# Shaping a minibinder for a Burkholderia response regulator

A histidine sits in a loop just ahead of a largely hydrophobic helix, marking the site on our target, a response regulator transcription factor from Burkholderia glumae.

Target sequence, possibly a single domain: MKILIIANHPIIKFGLKEIIGEIPGYDVIEIDELERRSLDLLSKQEFDIAIVDLPMSDQSSPIDFALIEDVSRNSPASEFIILTASDNPIALRKLDSLQPSGMVSKSDPLSCISEALGAISIGKRYHSPTVRKHLAIF

Starting 68-residue binder: MRLIEQLSDRIFIYRDEDGREYLVIRNEDGTYDILPIDPDADKEEAREFVRKHGKIALEFYFRYEPRQ

Folding the sequences together gives this model.
């Protein structure tokens, strides 16, 4: 399976690559830039799953939704996982309305990322424990 | 530099006089590796830092966000 990592922070990009590299059957595709130009390049990439790191749970940041919508539009057969720092139930519900295949809170253990990949590989949706907890409020 | 937070017995966050923040890790030989937290930090330095320290670098980012 080909994994695309969309992250602004180089630590996140390289750290996720290392974690996923420990899992057999996944290959990480590198994209050098995370700007508007990088979003245009998504239509030229072949990938099965995108992991989208949201750098901050800033409710005034429309680029987070535009980024996710661009991934979905340019790769409609691909699945995506949202990594979020938000513990705000309203923000999480708003992100969940985009119907991601996985949503992982950065407050949850790193093993949740491999759990999300495993669930998606068998056609299941995944929410990490903190995400499940906050979405259950609704 | 000023210590802002100690994440473990060997992992620290420091801030300099200009307000820039750094991830600092003490190695087994007593030396220190230092990486700016700035998202525009040098990619090769970040790659080497992650290569050396692995999941510690990712756990830091998951728990710490730079201030505006």
């Amino acid at each position: 399976m080909k994994i695309l990592i969309i992250a602004n922070h180089p630590i996140i990009k390289f750290g996720l690559k290392e974690i996923i590299g420990e899992i057999p059957g996944y290959d990480v595709i590198e994209i050098d830039e995370l700007e508007r130009r990088s979003l245009d390049l998504l239509s030229k990439q072949e990938f099965d799953i995108a992991i989208v790191d949201l750098p901050m749970s800033d409710q005034s940041s429309p680029i987070d939704f535009a980024l996710i919508e661009d991934v979905s539009r340019n790769s409609p057969a691909s699945e995506f996982i949202i990594l979020t720092a938000s513990d705000n139930p309203i923000a999480l519900r708003k992100l969940d309305s985009l119907q991601p295949s996985g949503m992982v809170s950065k407050s949850d253990p790193l093993s949740c990322i491999s759990e999300a990949l495993g669930a998606i590989s068998i056609g299941k949706r995944y929410h990490s424990p903190t995400v499940r907890k906050h979405l259950a409020i609704f | 530099m000023r210590l802002i937070e100690q994440l473990s017995d060997r992992i620290f966050i420091y801030r300099d006089e200009d307000g820039r923040e750094y991830l600092v890790i003490r190695n087994e030989d007593g030396t220190y590796d230092i990486l700016p937290i700035d998202p525009d930090a040098d990619k090769e330095e970040a790659r080497e830092f992650v290569r050396k320290h692995g999941k510690i670098a990712l756990e830091f980012y998951f728990r710490y966000e730079p201030r505006q």

All structures and outcomes here are computed, and none has been tested experimentally. Each round makes replacements in the parent, the best binder so far.

## Round 1

What does Phe60→Tyr do? Phe60, in the binder's second helix, has no lasting contact with the target.

Result: Computed binding is essentially unchanged, and the parent stays. Tyrosine makes no lasting contact either, so its hydroxyl probably has little to act on.

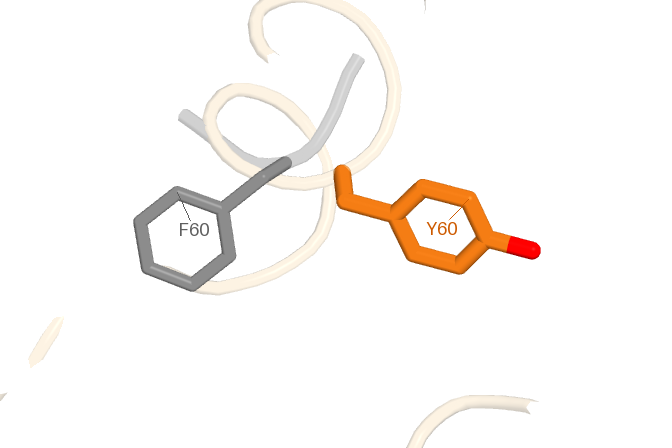
Phe60→Tyr, with the old side chain gray and the new orange; target residues, blue in these close-ups, are too distant to appear. Dashes in these pictures mark polar contacts in a single prediction; some don't hold up in repeat predictions, and the text doesn't count them.

## Round 2

How do Tyr61→Gln and Pro66→Ala fare together? In the second helix, Tyr61 lies against target His9 and Ile11, while Pro66 has no steady partner.

Result: Predicted affinity increases greatly, and both replacements enter the parent. Gln61 keeps the old contacts, hydrogen-bonds to His9 and reaches target Ile12. Ala66 meets target Lys106 and Ser107, and binder residues 62, 64 and 65 gain contacts. Removing proline may let the helix settle closer, but neither replacement can be credited alone.

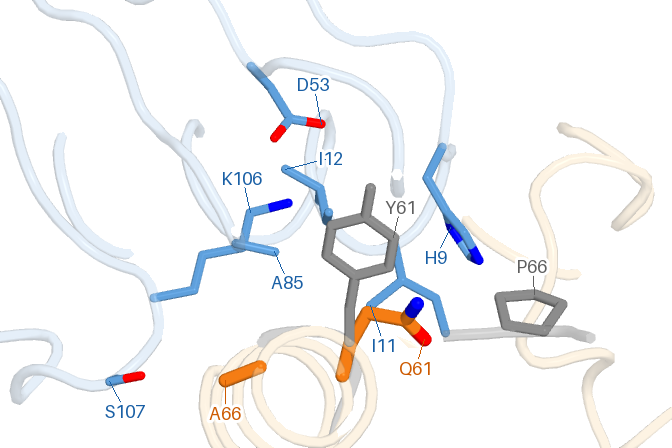
Tyr61→Gln and Pro66→Ala with target His9, Ile11, Ile12, Lys106 and Ser107.

## Round 3

What follows from Val50→Tyr with Lys55→Tyr? Val50, in the first helix, touches target Ile11 and Phe14; Lys55, in the second, touches target Ile19.

Result: The variant is far less likely to bind, by the model, and is dropped. It cannot be placed reliably, so its contacts are unknown. Either ring could be crowding the interface.

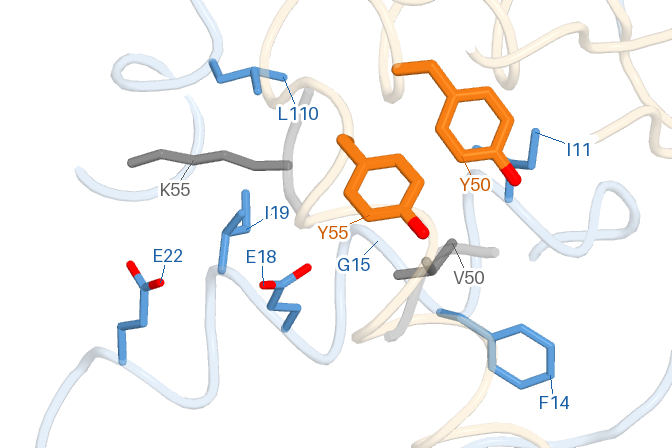
Val50→Tyr and Lys55→Tyr, overlaid on the parent's pose, with target Ile11, Phe14 and Ile19.

## Round 4

What about Pro39→Ser? This loop proline rests against target His9.

Result: Computed binding goes down sharply, so proline stays. No dependable binding arrangement emerges. Perhaps small, polar serine offers too little hydrocarbon surface here.

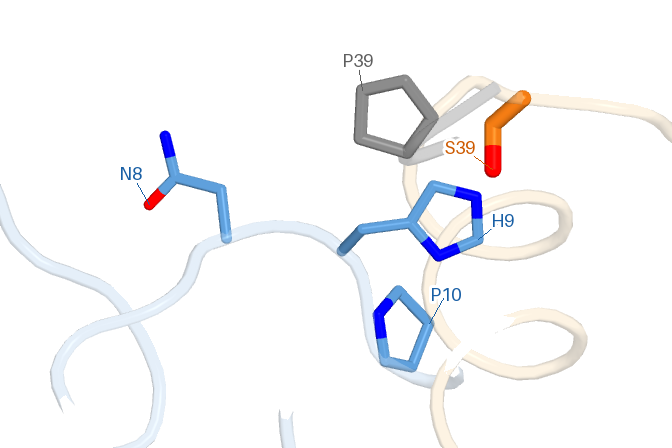
Pro39→Ser, overlaid on the parent's pose, with target Asn8, His9 and Pro10.

## Round 5

Where do Lys55→Leu and Gln68→Met lead? Lys55 contacts target Ile19, and the terminal Gln68 only grazes target Met56.

Result: The pair is predicted to be very damaging and is discarded. Leu55 touches Ile19 and target Leu110, while Met68 finds no steady partner. The binder's Lys43 loses its salt bridge to target Asp32, and Leu58 and Glu65 lose contact with target Leu16 and Lys106, respectively. The binder may have shifted, through either replacement.

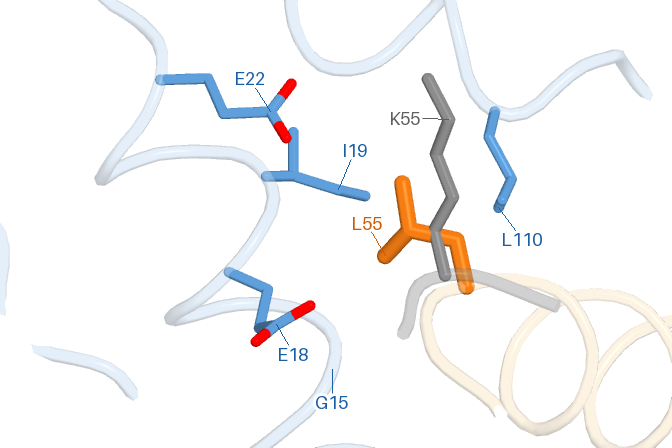
Lys55→Leu with target Glu18, Ile19, Glu22 and Leu110.

## Round 6

How does Ile37→Met affect things? This loop residue hydrogen-bonds to target His9 through its backbone.

Result: Predicted affinity increases, and Met37 joins the parent. The backbone bond persists and nothing new appears, so the contacts do not explain the gain.

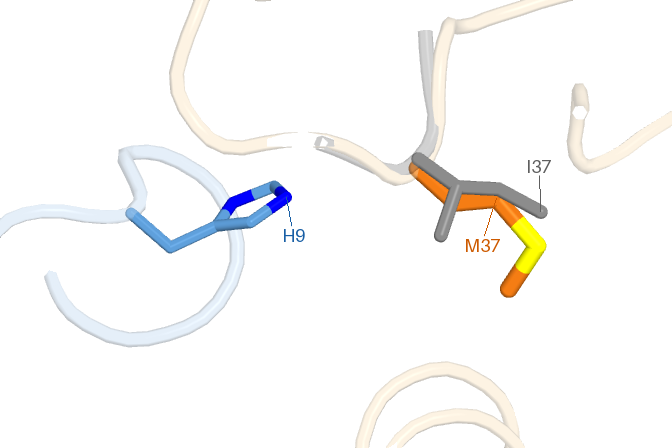
Ile37→Met beside target His9.

## Round 7

What happens with Ala46→Gln? This first-helix alanine sits against target Pro10 and Phe14.

Result: Computed binding goes down, and alanine is retained. Gln46 touches Pro10 and target Ile11 but misses Phe14, and binder residues 37 and 38 lose their backbone hydrogen bonds to target His9. The longer side chain probably pushes the surfaces apart.

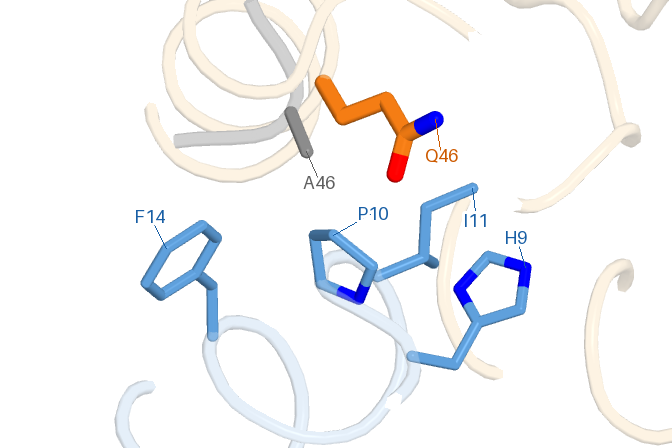
Ala46→Gln with target His9, Pro10, Ile11 and Phe14.

## Round 8

What should we expect of Leu58→Phe? From the second helix, Leu58 nestles among target Ile12, Gly15, Leu16, Ile19 and Leu110.

Result: Predicted affinity decreases steeply, leaving the parent in place. Phe58 keeps those partners and adds target Ile113, but the binder's Phe62 loses both Ile113 and target Leu83. The ring seems to displace its neighbor in a hollow that leucine already fills.

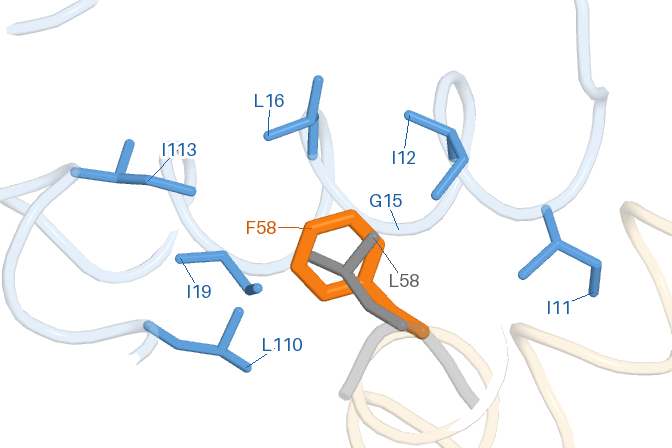
Leu58→Phe with target Ile12, Gly15, Leu16, Ile19, Leu110 and Ile113.

## Round 9

And Lys43→His? Lys43, in the first helix, lies along target Phe14.

Result: By the model, binding becomes less likely, so lysine remains. His43 keeps Phe14 and adds target Pro10, which leaves the decline unexplained by contacts. Losing lysine's charge or flexibility might matter.

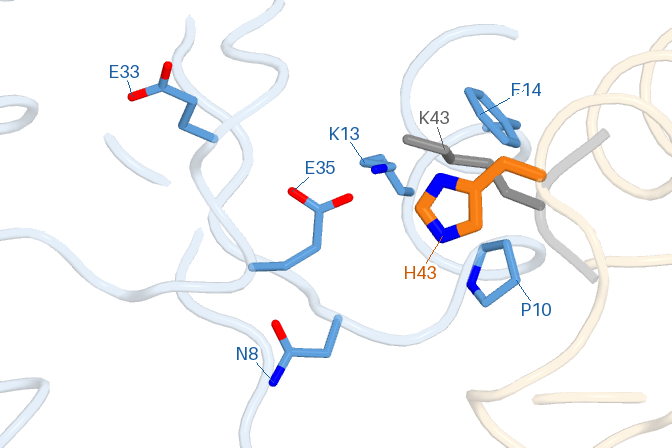
Lys43→His with target Pro10, Lys13 and Phe14.

## Round 10

What does Pro39→Lys bring? In the present parent, this loop proline touches target His9 and Met56.

Result: The replacement is predicted to be tolerated, with no clear gain, and is not kept. Lys39 touches target Asn8 and His9, while the binder's Glu59 leaves target Leu110. Proline's ring appears dispensable; lysine's hydrocarbon stem may supply surface that serine lacks.

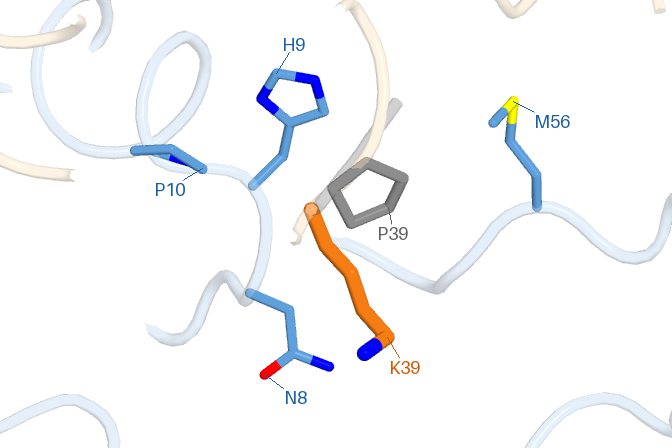
Pro39→Lys with target Asn8, His9, Pro10 and Met56.

## Round 11

How do Val50→Tyr and Ala66→Ser combine? Val50 contacts target Ile11, Phe14 and Gly15; Ala66 contacts target Lys106 and Ser107.

Result: Computed binding goes down a long way, and neither is kept. Tyr50 trades Gly15 for target Pro10, which the binder's Ala46 loses, and Ser66 retains only Ser107. The loop's backbone bonds to target His9 disappear. Crowding by tyrosine would also fit round 3, though serine may contribute.

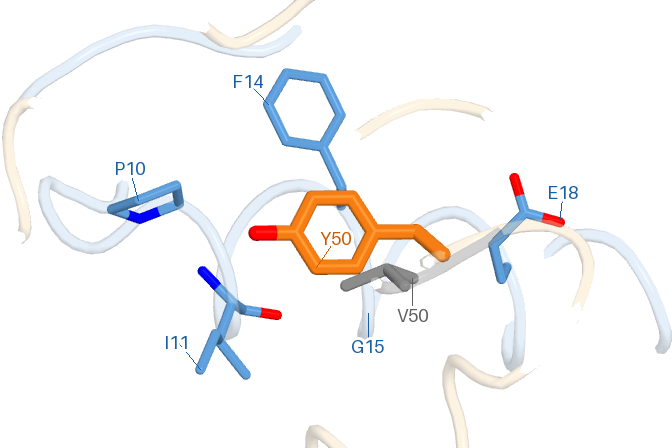
Val50→Tyr with target Pro10, Ile11, Phe14 and Gly15.

## Round 12

What comes of Glu59→Asp? Glu59, in the second helix, leans on target Leu110.

Result: Predicted affinity holds about level, and the parent stands. Asp59 keeps both the charge and the contact, suggesting that the extra length matters little.

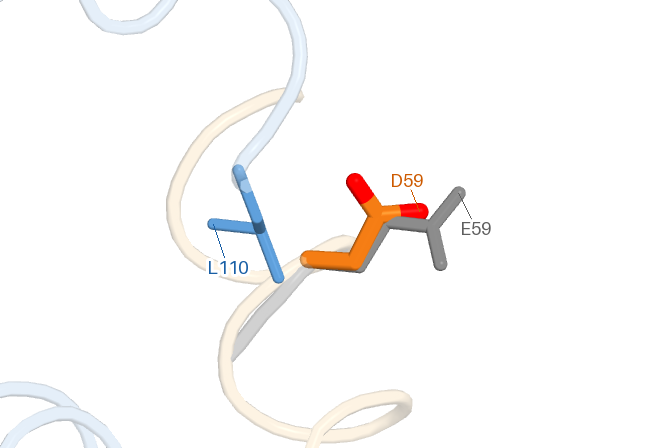
Glu59→Asp beside target Leu110.

## Round 13

How does Phe62→Tyr play out? This second-helix ring touches target Ile12, Leu83, Lys106, Leu110 and Ile113.

Result: Computed binding hardly moves, so tyrosine is not adopted. Tyr62 gives up Ile12 and Ile113. At target His9, the binder's Gln61 loses its hydrogen bond while the Pro36 backbone gains one. These shifts may roughly cancel.

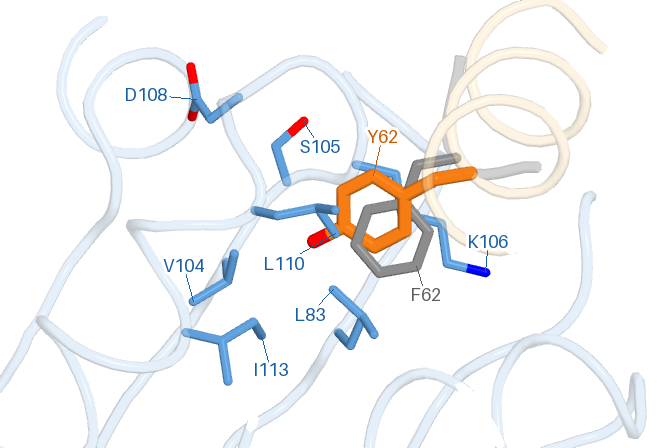
Phe62→Tyr with target Leu83, Lys106, Leu110 and Ile113.

## Round 14

What is the effect of Met37→Arg? Like the isoleucine before it, Met37 holds target His9 by a backbone hydrogen bond.

Result: The model makes binding much less likely, and methionine stays. Arg37 only brushes His9, and the backbone bond from the binder's Asp38 goes too. A long, charged side chain may distort a loop that accommodates hydrophobic ones.

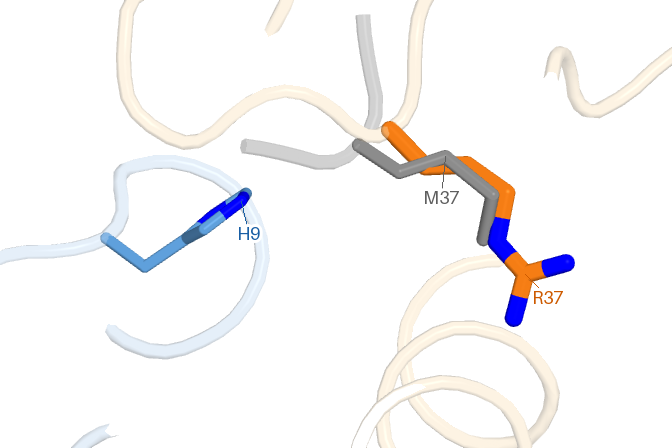
Met37→Arg beside target His9.

## Round 15

Where does Phe62→Leu take us? Phe62 again starts against target Ile12, Leu83, Lys106, Leu110 and Ile113.

Result: Leucine is predicted to be advantageous and passes into the parent. It retains only Ile12 and Lys106, and the binder's Gln61 loses its hydrogen bond to target His9. The contacts do not account for the gain, though leucine may fit more easily than either aromatic ring.

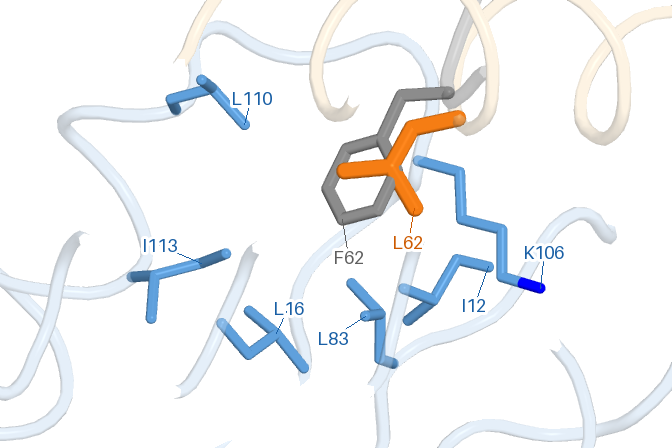
Phe62→Leu with target Ile12, Leu83, Lys106, Leu110 and Ile113.

## Round 16

What do Arg47→Asp and Val50→Phe do together? Both first-helix residues touch target Phe14, and Val50 also meets target Ile11.

Result: Predicted affinity decreases markedly, and the pair is set aside. Asp47 leaves Phe14 and forms a salt bridge with target Lys17, while Phe50 keeps valine's partners. Lost cover on Phe14, added bulk, or both could be responsible.

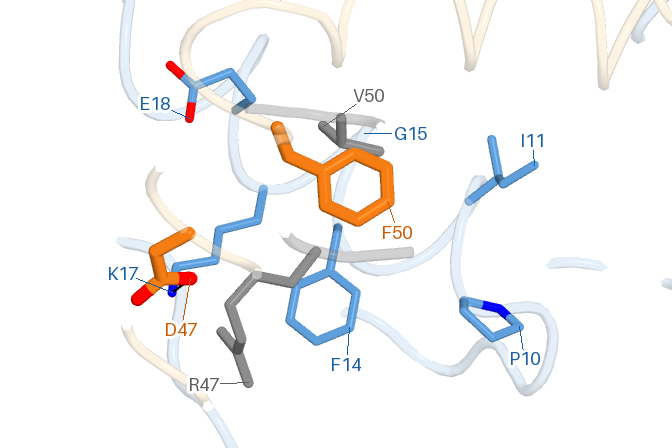
Arg47→Asp and Val50→Phe with target Ile11, Phe14 and Lys17.

## What this target wants

The best design comes from round 15 and carries Ile37→Met, Tyr61→Gln, Phe62→Leu and Pro66→Ala. Its predicted binding is far better than the starting binder's, with a confidently modelled interface.

Final sequence: MRLIEQLSDRIFIYRDEDGREYLVIRNEDGTYDILPMDPDADKEEAREFVRKHGKIALEFQLRYEARQ

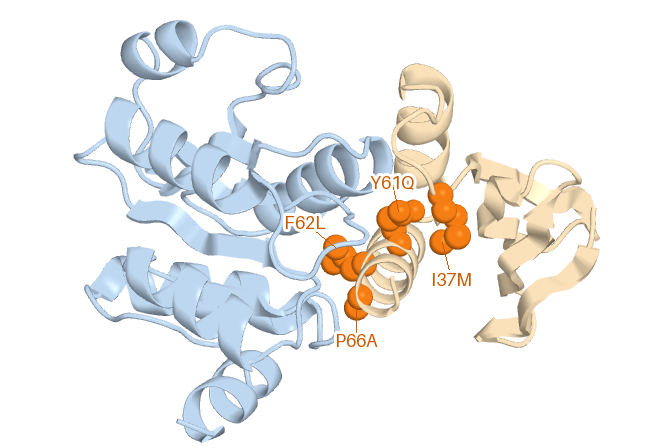
The final complex, with the target pale blue, the binder pale orange and the side chains that differ from the start as orange spheres.

The predictions favor compact hydrophobic side chains against the target's helix. Binder Ala46 and Val50 cover target Pro10, Ile11 and Phe14, supported by binder Leu35, Arg47 and Phe49. Leucine is preferred to phenylalanine both at binder position 58, between target Ile12, Ile19 and Leu110, and at 62, beside target Ile12 and Lys106.

Around that core, they favor methionine at binder position 37, proline or lysine at 39, lysine over histidine at 43, and Gln61 together with Ala66. Binder Glu65 ends in a salt bridge with target Lys106, while positions 59 and 60 accept conservative replacements.

They disfavor arginine at 37, serine at 39 and glutamine at 46. Aromatics at 50 and replacements of Lys55 also look risky, although these only ever come paired with another change. Fit appears to matter more than extra contacts.